# Swapping side chains on a nanobody against a halobacterial hydrolase

The target was a HAD family hydrolase from Halobacteria, or possibly one domain of it.

Target sequence: MSIRIDDHDAIVYDLDGTLVRLAVNWKAAAEEATAAFAEAGVDADADLWSLLETAPEHGLADELESILAAHERRGAKRSIRLPLADRLPHRDRPVGVCSLNAESACRLALDRHDLSAHVGVVVGRDSVATHKPDPTPLLATVDRLGADPERTLFVGDSERDALTAERAGVAFAWADAVADSVPAER

Starting nanobody (VHH): QVQLVESGGGSVQPGESLRLSCQASGRTFGDLSMAWYRQAPGKQRELVARISTVRIISYGDSAWGRFTISRDNTRNTVYLQMTSLNVEDTAVYYCNGRSGMGFPPALDKDYWGRGTQVTVSS

Folding the sequences together gives this model.
Amino acid sequence: MSIRIDDHDAIVYDLDGTLVRLAVNWKAAAEEATAAFAEAGVDADADLWSLLETAPEHGLADELESILAAHERRGAKRSIRLPLADRLPHRDRPVGVCSLNAESACRLALDRHDLSAHVGVVVGRDSVATHKPDPTPLLATVDRLGADPERTLFVGDSERDALTAERAGVAFAWADAVADSVPAER
Amino acid sequence: QVQLVESGGGSVQPGESLRLSCQASGRTFGDLSMAWYRQAPGKQRELVARISTVRIISYGDSAWGRFTISRDNTRNTVYLQMTSLNVEDTAVYYCNGRSGMGFPPALDKDYWGRGTQVTVSS
Repeated sequence: MSIRIDDHDAIVYDLDGTLVRLAVNWKAAAEEATAAFAEAGVDADADLWSLLETAPEHGLADELESILAAHERRGAKRSIRLPLADRLPHRDRPVGVCSLNAESACRLALDRHDLSAHVGVVVGRDSVATHKPDPTPLLATVDRLGADPERTLFVGDSERDALTAERAGVAFAWADAVADSVPAER
Repeated sequence: QVQLVESGGGSVQPGESLRLSCQASGRTFGDLSMAWYRQAPGKQRELVARISTVRIISYGDSAWGRFTISRDNTRNTVYLQMTSLNVEDTAVYYCNGRSGMGFPPALDKDYWGRGTQVTVSS
């Protein structure tokens, strides 16, 4: 049986790659972040996940967050809408967003595509203390929606999202399975 | 770099079964979500099934009730068990692997096999 949105009390979506595609210059973001680490005396790779993981121990978490959020906000302002966005429930159940992008960028992207009225809760990278695939961001989203994890569906496009849902005890569906057709690009 | 090789395609009659296999090489299979897609003549490629590294599964509408995806992480192989085949299942079936634990997710890579033909005809 295909997973159906209608079989759940609440739906949580990932954002980038699921509802929208952000137009972020990730090369520029990584270069700026790496330079900030170097100025602090920390020699680091341009791998953004590694930078996110190590920033707190060097006192760089706030600076890294500021850099990434600025790039993500610019990317949100130039984002494109993906087909799944047309299938958000019309006020008949709570909808949330749980994303590794900055909350401010998530809100800008939702506003740009006229999705904000459909989404009651936004949890971004900076909204809680941990990041996907830790279950806490998703559980916080579900809690703020007033929903039960066991009756909630998380829809995403990455292995990170699938693992997050598994750890949270939340049902998961791949975005391309819910959209009824293969997205044109990945 | 990951290389994906499909096998098990062929010609069968309506109502029969086939098992497709896809073996991955080049990097740890356990890091990839794995999928089967298909493309029939004149149609767009469509998802058949996807399975996460922790065996969370989604099926496309075309596979509903008839196909089963599974993975063997020790053999680096994903399978598609197809039953109750009909002529509408005639297509090239493609194996897909996607890395998905990095950030940003937009830089995740898809790896594609070259496909295996499945033909269902009386």

The site ran from a hydrophobic patch (target W26, L48, W49, L52 and L100), across a helix carrying E159, R160, A162, L163 and E166, to a strand bearing F172 and W174, with D176 just beyond. Numbering is sequential along each chain and follows no antibody scheme.

All the complexes were modeled, so both structures and binding outcomes are predictions rather than measurements. Each mutant was built on, and compared with, the best design so far, called the parent.

## Y59F+F103L

Binder Y59, in CDR2, only grazed target S2 and A177, while F103, in CDR3, lay against target W26, L48, W49, L52 and L100. Incorporating Y59F+F103L was predicted to reduce affinity sharply, and the mutant had no reliable pose. Losing an aromatic ring from so hydrophobic a patch was a plausible cause, but the swaps were not separated here.

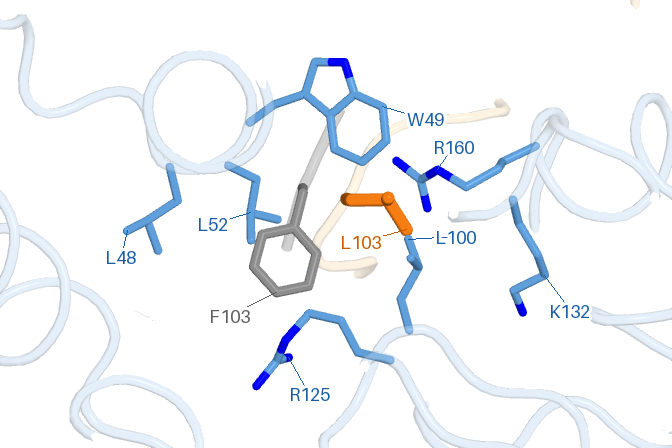
F103L near target L48, W49, L52 and L100, with the old side chain gray, the new one orange and target residues blue. Each close-up shows one of several predicted models, with close polar atoms joined by dashes; the text follows the consensus of the predictions, so the two can differ.

## S33D

Binder S33, in CDR1, rested on target W174. Introducing S33D into the binder greatly lowered its predicted affinity, and no convincing complex emerged. The carboxylate would have sat near target E159, so charge repulsion was a likely explanation.

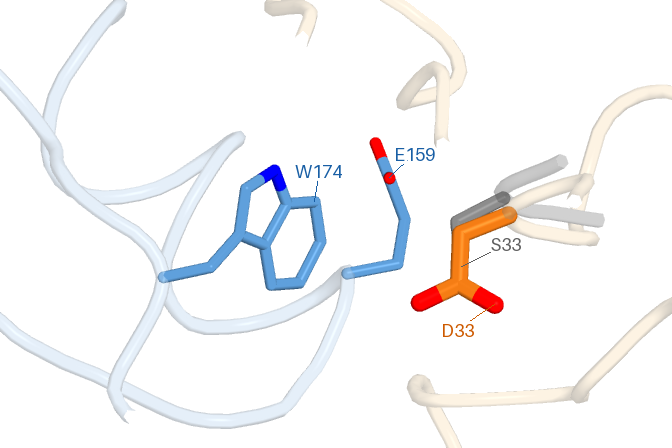
S33D beside target E159 and W174.

## P104M

Binder P104, in CDR3, packed against target W26. Introducing P104M was expected to lower binding, and left the pose uncertain. Methionine is also hydrophobic, but it lacks the ring that restrains proline's backbone, and that restraint may have shaped the loop.

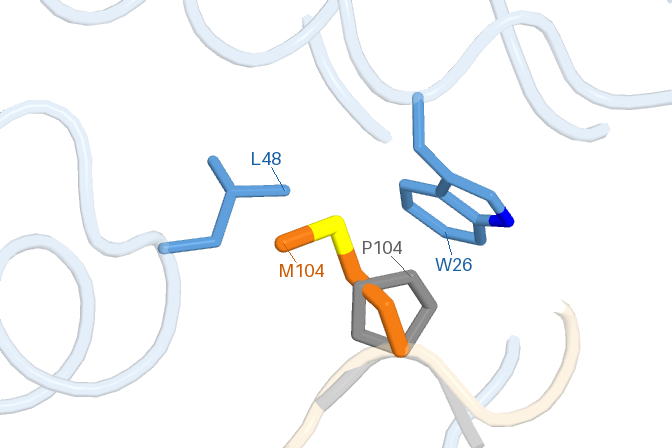
P104M beside target W26 and L48.

## P104R

The same proline, still on target W26, was swapped for arginine. In the model, the change seemed to hurt badly, again without a dependable pose. Arginine presumably gave up the same restraint while also bringing charge to a largely hydrophobic surface.

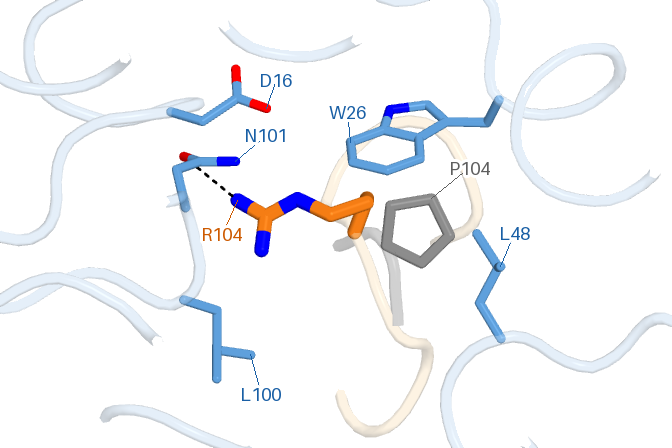
P104R among target D16, W26, L48 and L100.

## A106M

Binder A106, further along CDR3, barely reached target D16 and W26. For this binder, A106M helped predicted binding, and the mutant became the parent. M106 packed on target W26 and K27, and binder P105 also came onto W26, although F103 lost target L48. The longer side chain probably covered surface that alanine had left open.

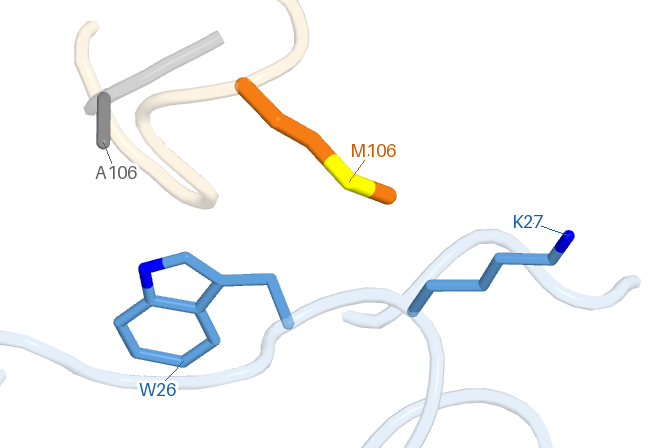
A106M beside target W26 and K27.

## M101F

Binder M101, in CDR3, lay along target E159 and R160, with a backbone hydrogen bond to R160. With M101F in place, the binder was predicted to bind much worse and could not be placed with confidence. A rigid ring may have been unable to follow the helix surface as flexible methionine did.

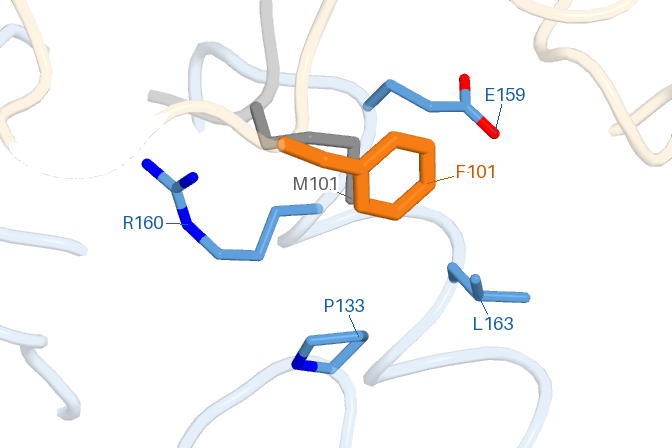
M101F near target P133, E159, R160 and L163.

## G100N

Binder G100, in CDR3, made only glancing contact with target E159. Incorporating G100N reduced predicted affinity steeply, with no trustworthy pose. So little contact did not explain the loss; perhaps the loop needed glycine's backbone freedom, or had no room for a side chain.

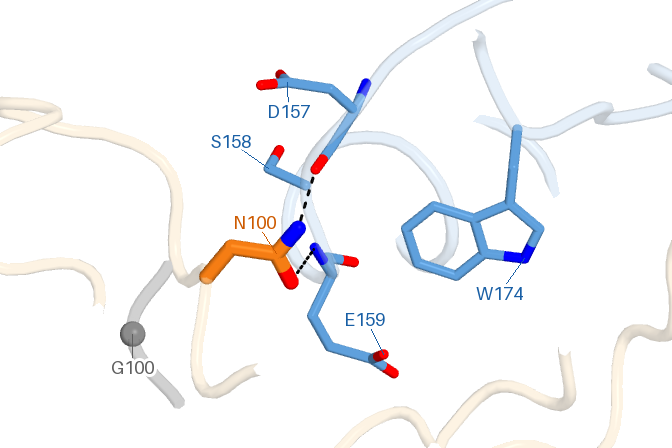
G100N near target D157, S158 and E159.

## M101Y+G102S

Binder M101 still held target E159 and R160, while its CDR3 neighbor G102 just brushed target S158. Introducing M101Y+G102S into the binder markedly lowered its computed affinity, and the pose was unresolved. This echoed the earlier aromatic swap at 101, though replacing the glycine could also have contributed.

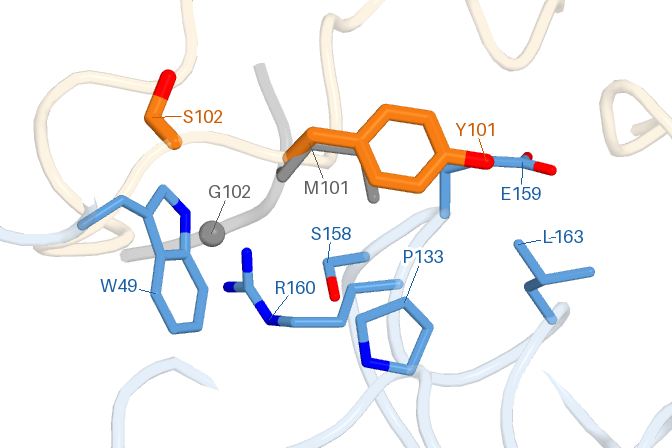
M101Y+G102S near target S158, E159, R160 and L163.

## R50I

Binder R50, in CDR2, packed on target W174 and formed a salt bridge with target D176. Introducing R50I was predicted to raise binding, and the swap joined A106M in the parent. I50 kept the W174 contact and gave up the salt bridge, so the contacts alone did not explain the gain. A compact hydrophobic group may have suited the indole better, and exposed salt bridges often earn little once desolvation is paid for.

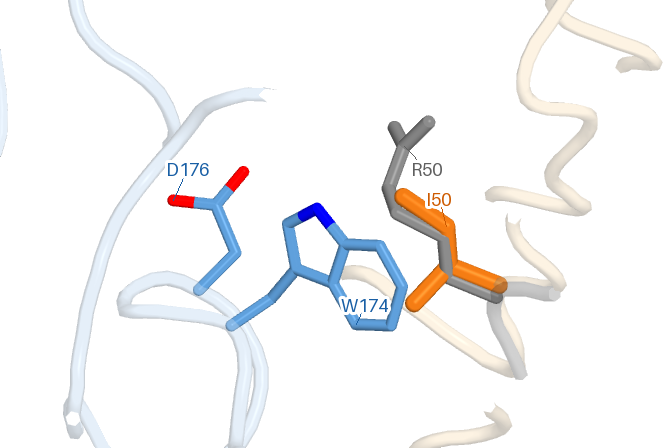
R50I beside target W174 and D176.

## S33T+M106E

In this parent, binder S33 only skimmed target E159, and M106 packed on target W26. The S33T+M106E change seemed to help in the model, and both swaps were carried forward. T33 hydrogen-bonded to target E159 and packed on W174, while E106 stayed on W26. Threonine's hydroxyl and methyl plausibly suited an acid beside an aromatic ring, and glutamate's methylenes could stand in for methionine's. Neither swap was tested alone, so the credit belonged to the pair.

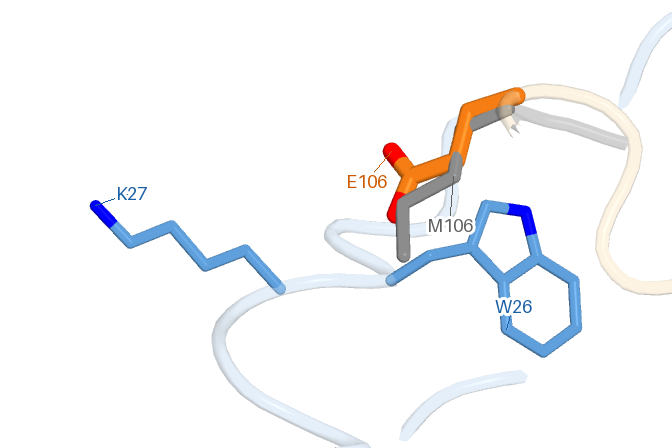
M106E beside target W26 and K27.

## P104R+L107F

Binder P104 now touched target W26 and L48, while L107, also in CDR3, scarcely met target D47. For this binder, P104R+L107F strongly hindered predicted binding. R104 formed a salt bridge with target D16 and still touched W26, but F107 found no steady partner. Binder D61 gained a hydrogen bond to target S2, and F103 regained target L48. Against that, binder S58 lost its hydrogen bond to the target W174 backbone, and E106 left W26. The result fitted the earlier suggestion that the loop needed its proline, although L107F may have shared the blame.

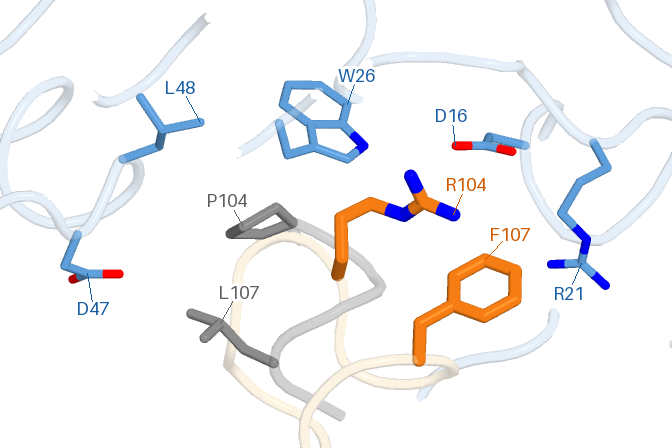
P104R+L107F near target D16, W26, D47 and L48.

## S52L+I56Y

In CDR2, binder S52 sat on target W174, and I56 on target A162 and F172. With S52L+I56Y in place, the binder was expected to bind far worse, and no credible pose was found. Both swaps added bulk where helix met strand, so crowding was plausible, from either or both.

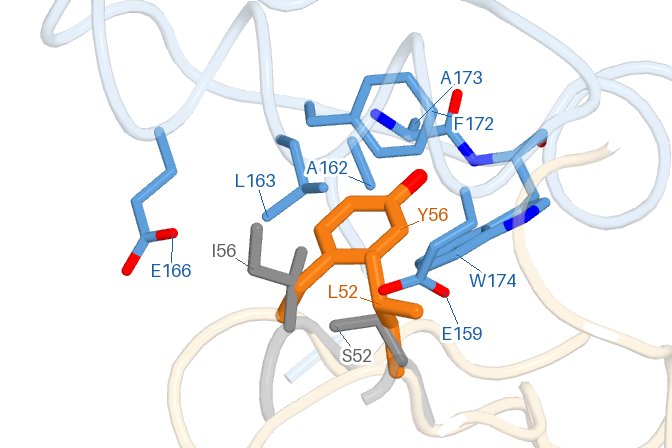
S52L+I56Y near target E159, A162, F172 and W174.

## S52R

Binder S52, on target W174, was next changed alone. Incorporating S52R was predicted to reduce affinity severely. R52 packed on target E159 and formed a salt bridge with it, and binder Y59 and D61 gained hydrogen bonds to target S2. However, binder T53 lost its packing and both hydrogen bonds to E159. Arginine apparently displaced a better partner for that glutamate, consistent with position 52 having room only for something small.

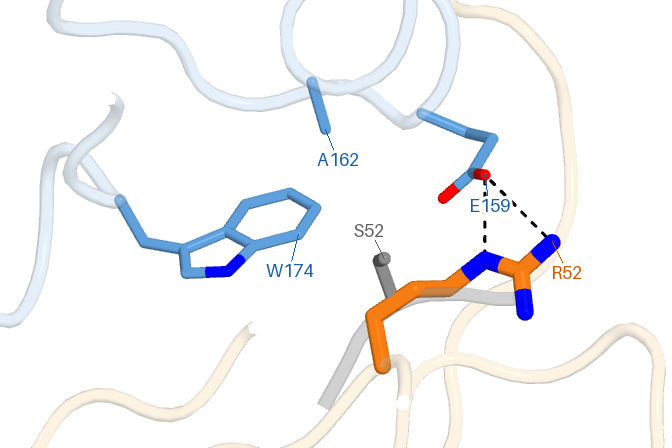
S52R near target E159, A162 and W174.

## F103L

Binder F103 packed on target W26, L52 and L100 in this parent. Introducing F103L alone into the binder lowered its predicted affinity by a wide margin. L103 touched target L48 and W49 instead, and binder M101 picked up target P133. Leucine evidently could not span the patch as the flat ring had, so this swap may have been enough to account for the Y59F+F103L result.

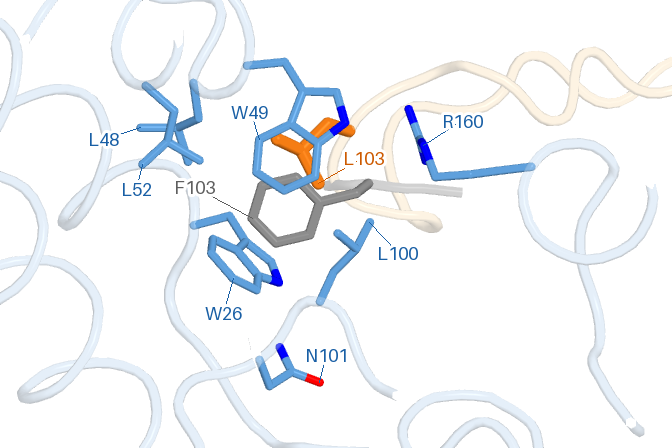
F103L among target W26, L48, W49, L52 and L100.

## F103S

The same phenylalanine, on target W26, L52 and L100, was swapped for serine. Introducing F103S was predicted to lower binding, though less than leucine had. S103 packed on target W49 and made a backbone hydrogen bond to it. Binder P104 shifted from target L48 to W49, and M101 gained a backbone-to-backbone hydrogen bond with target R160. Both replacements lost the ring's three partners, the likely common cost, and these new contacts may have partly compensated with serine.

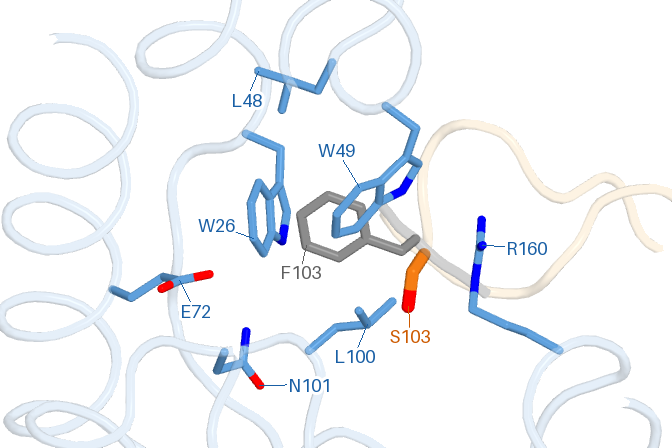
F103S near target W26, L48, W49 and L100.

## The final design

The best design was the S33T+M106E mutant, which differed from the start by S33T+R50I+A106E. It was predicted to bind far better than the starting nanobody, with a confidently modeled interface.

Final sequence: QVQLVESGGGSVQPGESLRLSCQASGRTFGDLTMAWYRQAPGKQRELVAIISTVRIISYGDSAWGRFTISRDNTRNTVYLQMTSLNVEDTAVYYCNGRSGMGFPPELDKDYWGRGTQVTVSS

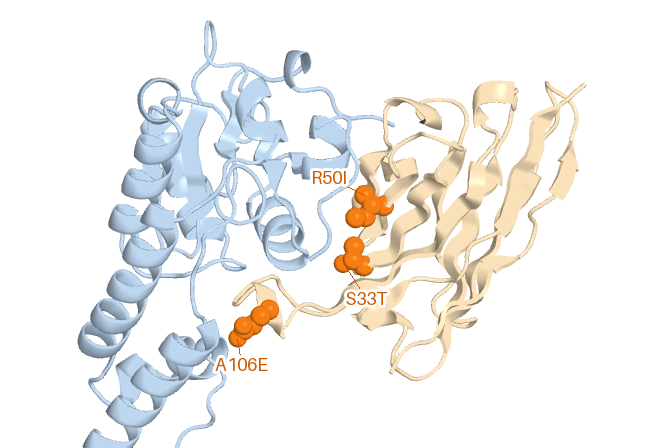
The final complex, with the target pale blue, the binder pale orange and side chains that differ from the start as orange spheres.

## What the target wanted

At the hydrophobic patch, the predictions favored an aromatic ring at binder 103, against target W26, L52 and L100, followed by proline at 104. Binder P105 and a long side chain at 106, methionine or glutamate, completed the cover of W26. Along the target helix, they favored flexible methionine at binder 101, glycine at 100, and threonines at 33 and 53 hydrogen-bonding to target E159.

Around target W174, the favored binder side chains were compact: T33, I50, S52 and S58. Binder V54 and I56 packed on the adjoining helix and strand, while framework Y37 and L47 met target D176, though none of these four was varied alone.

The predictions disfavored an acid at binder 33, bulk at 52, aromatics at 101, and replacing G100, F103 or P104. They also gave little reason to chase salt bridges: both mutants that gained one were predicted to bind far worse, while the one that gave one up improved.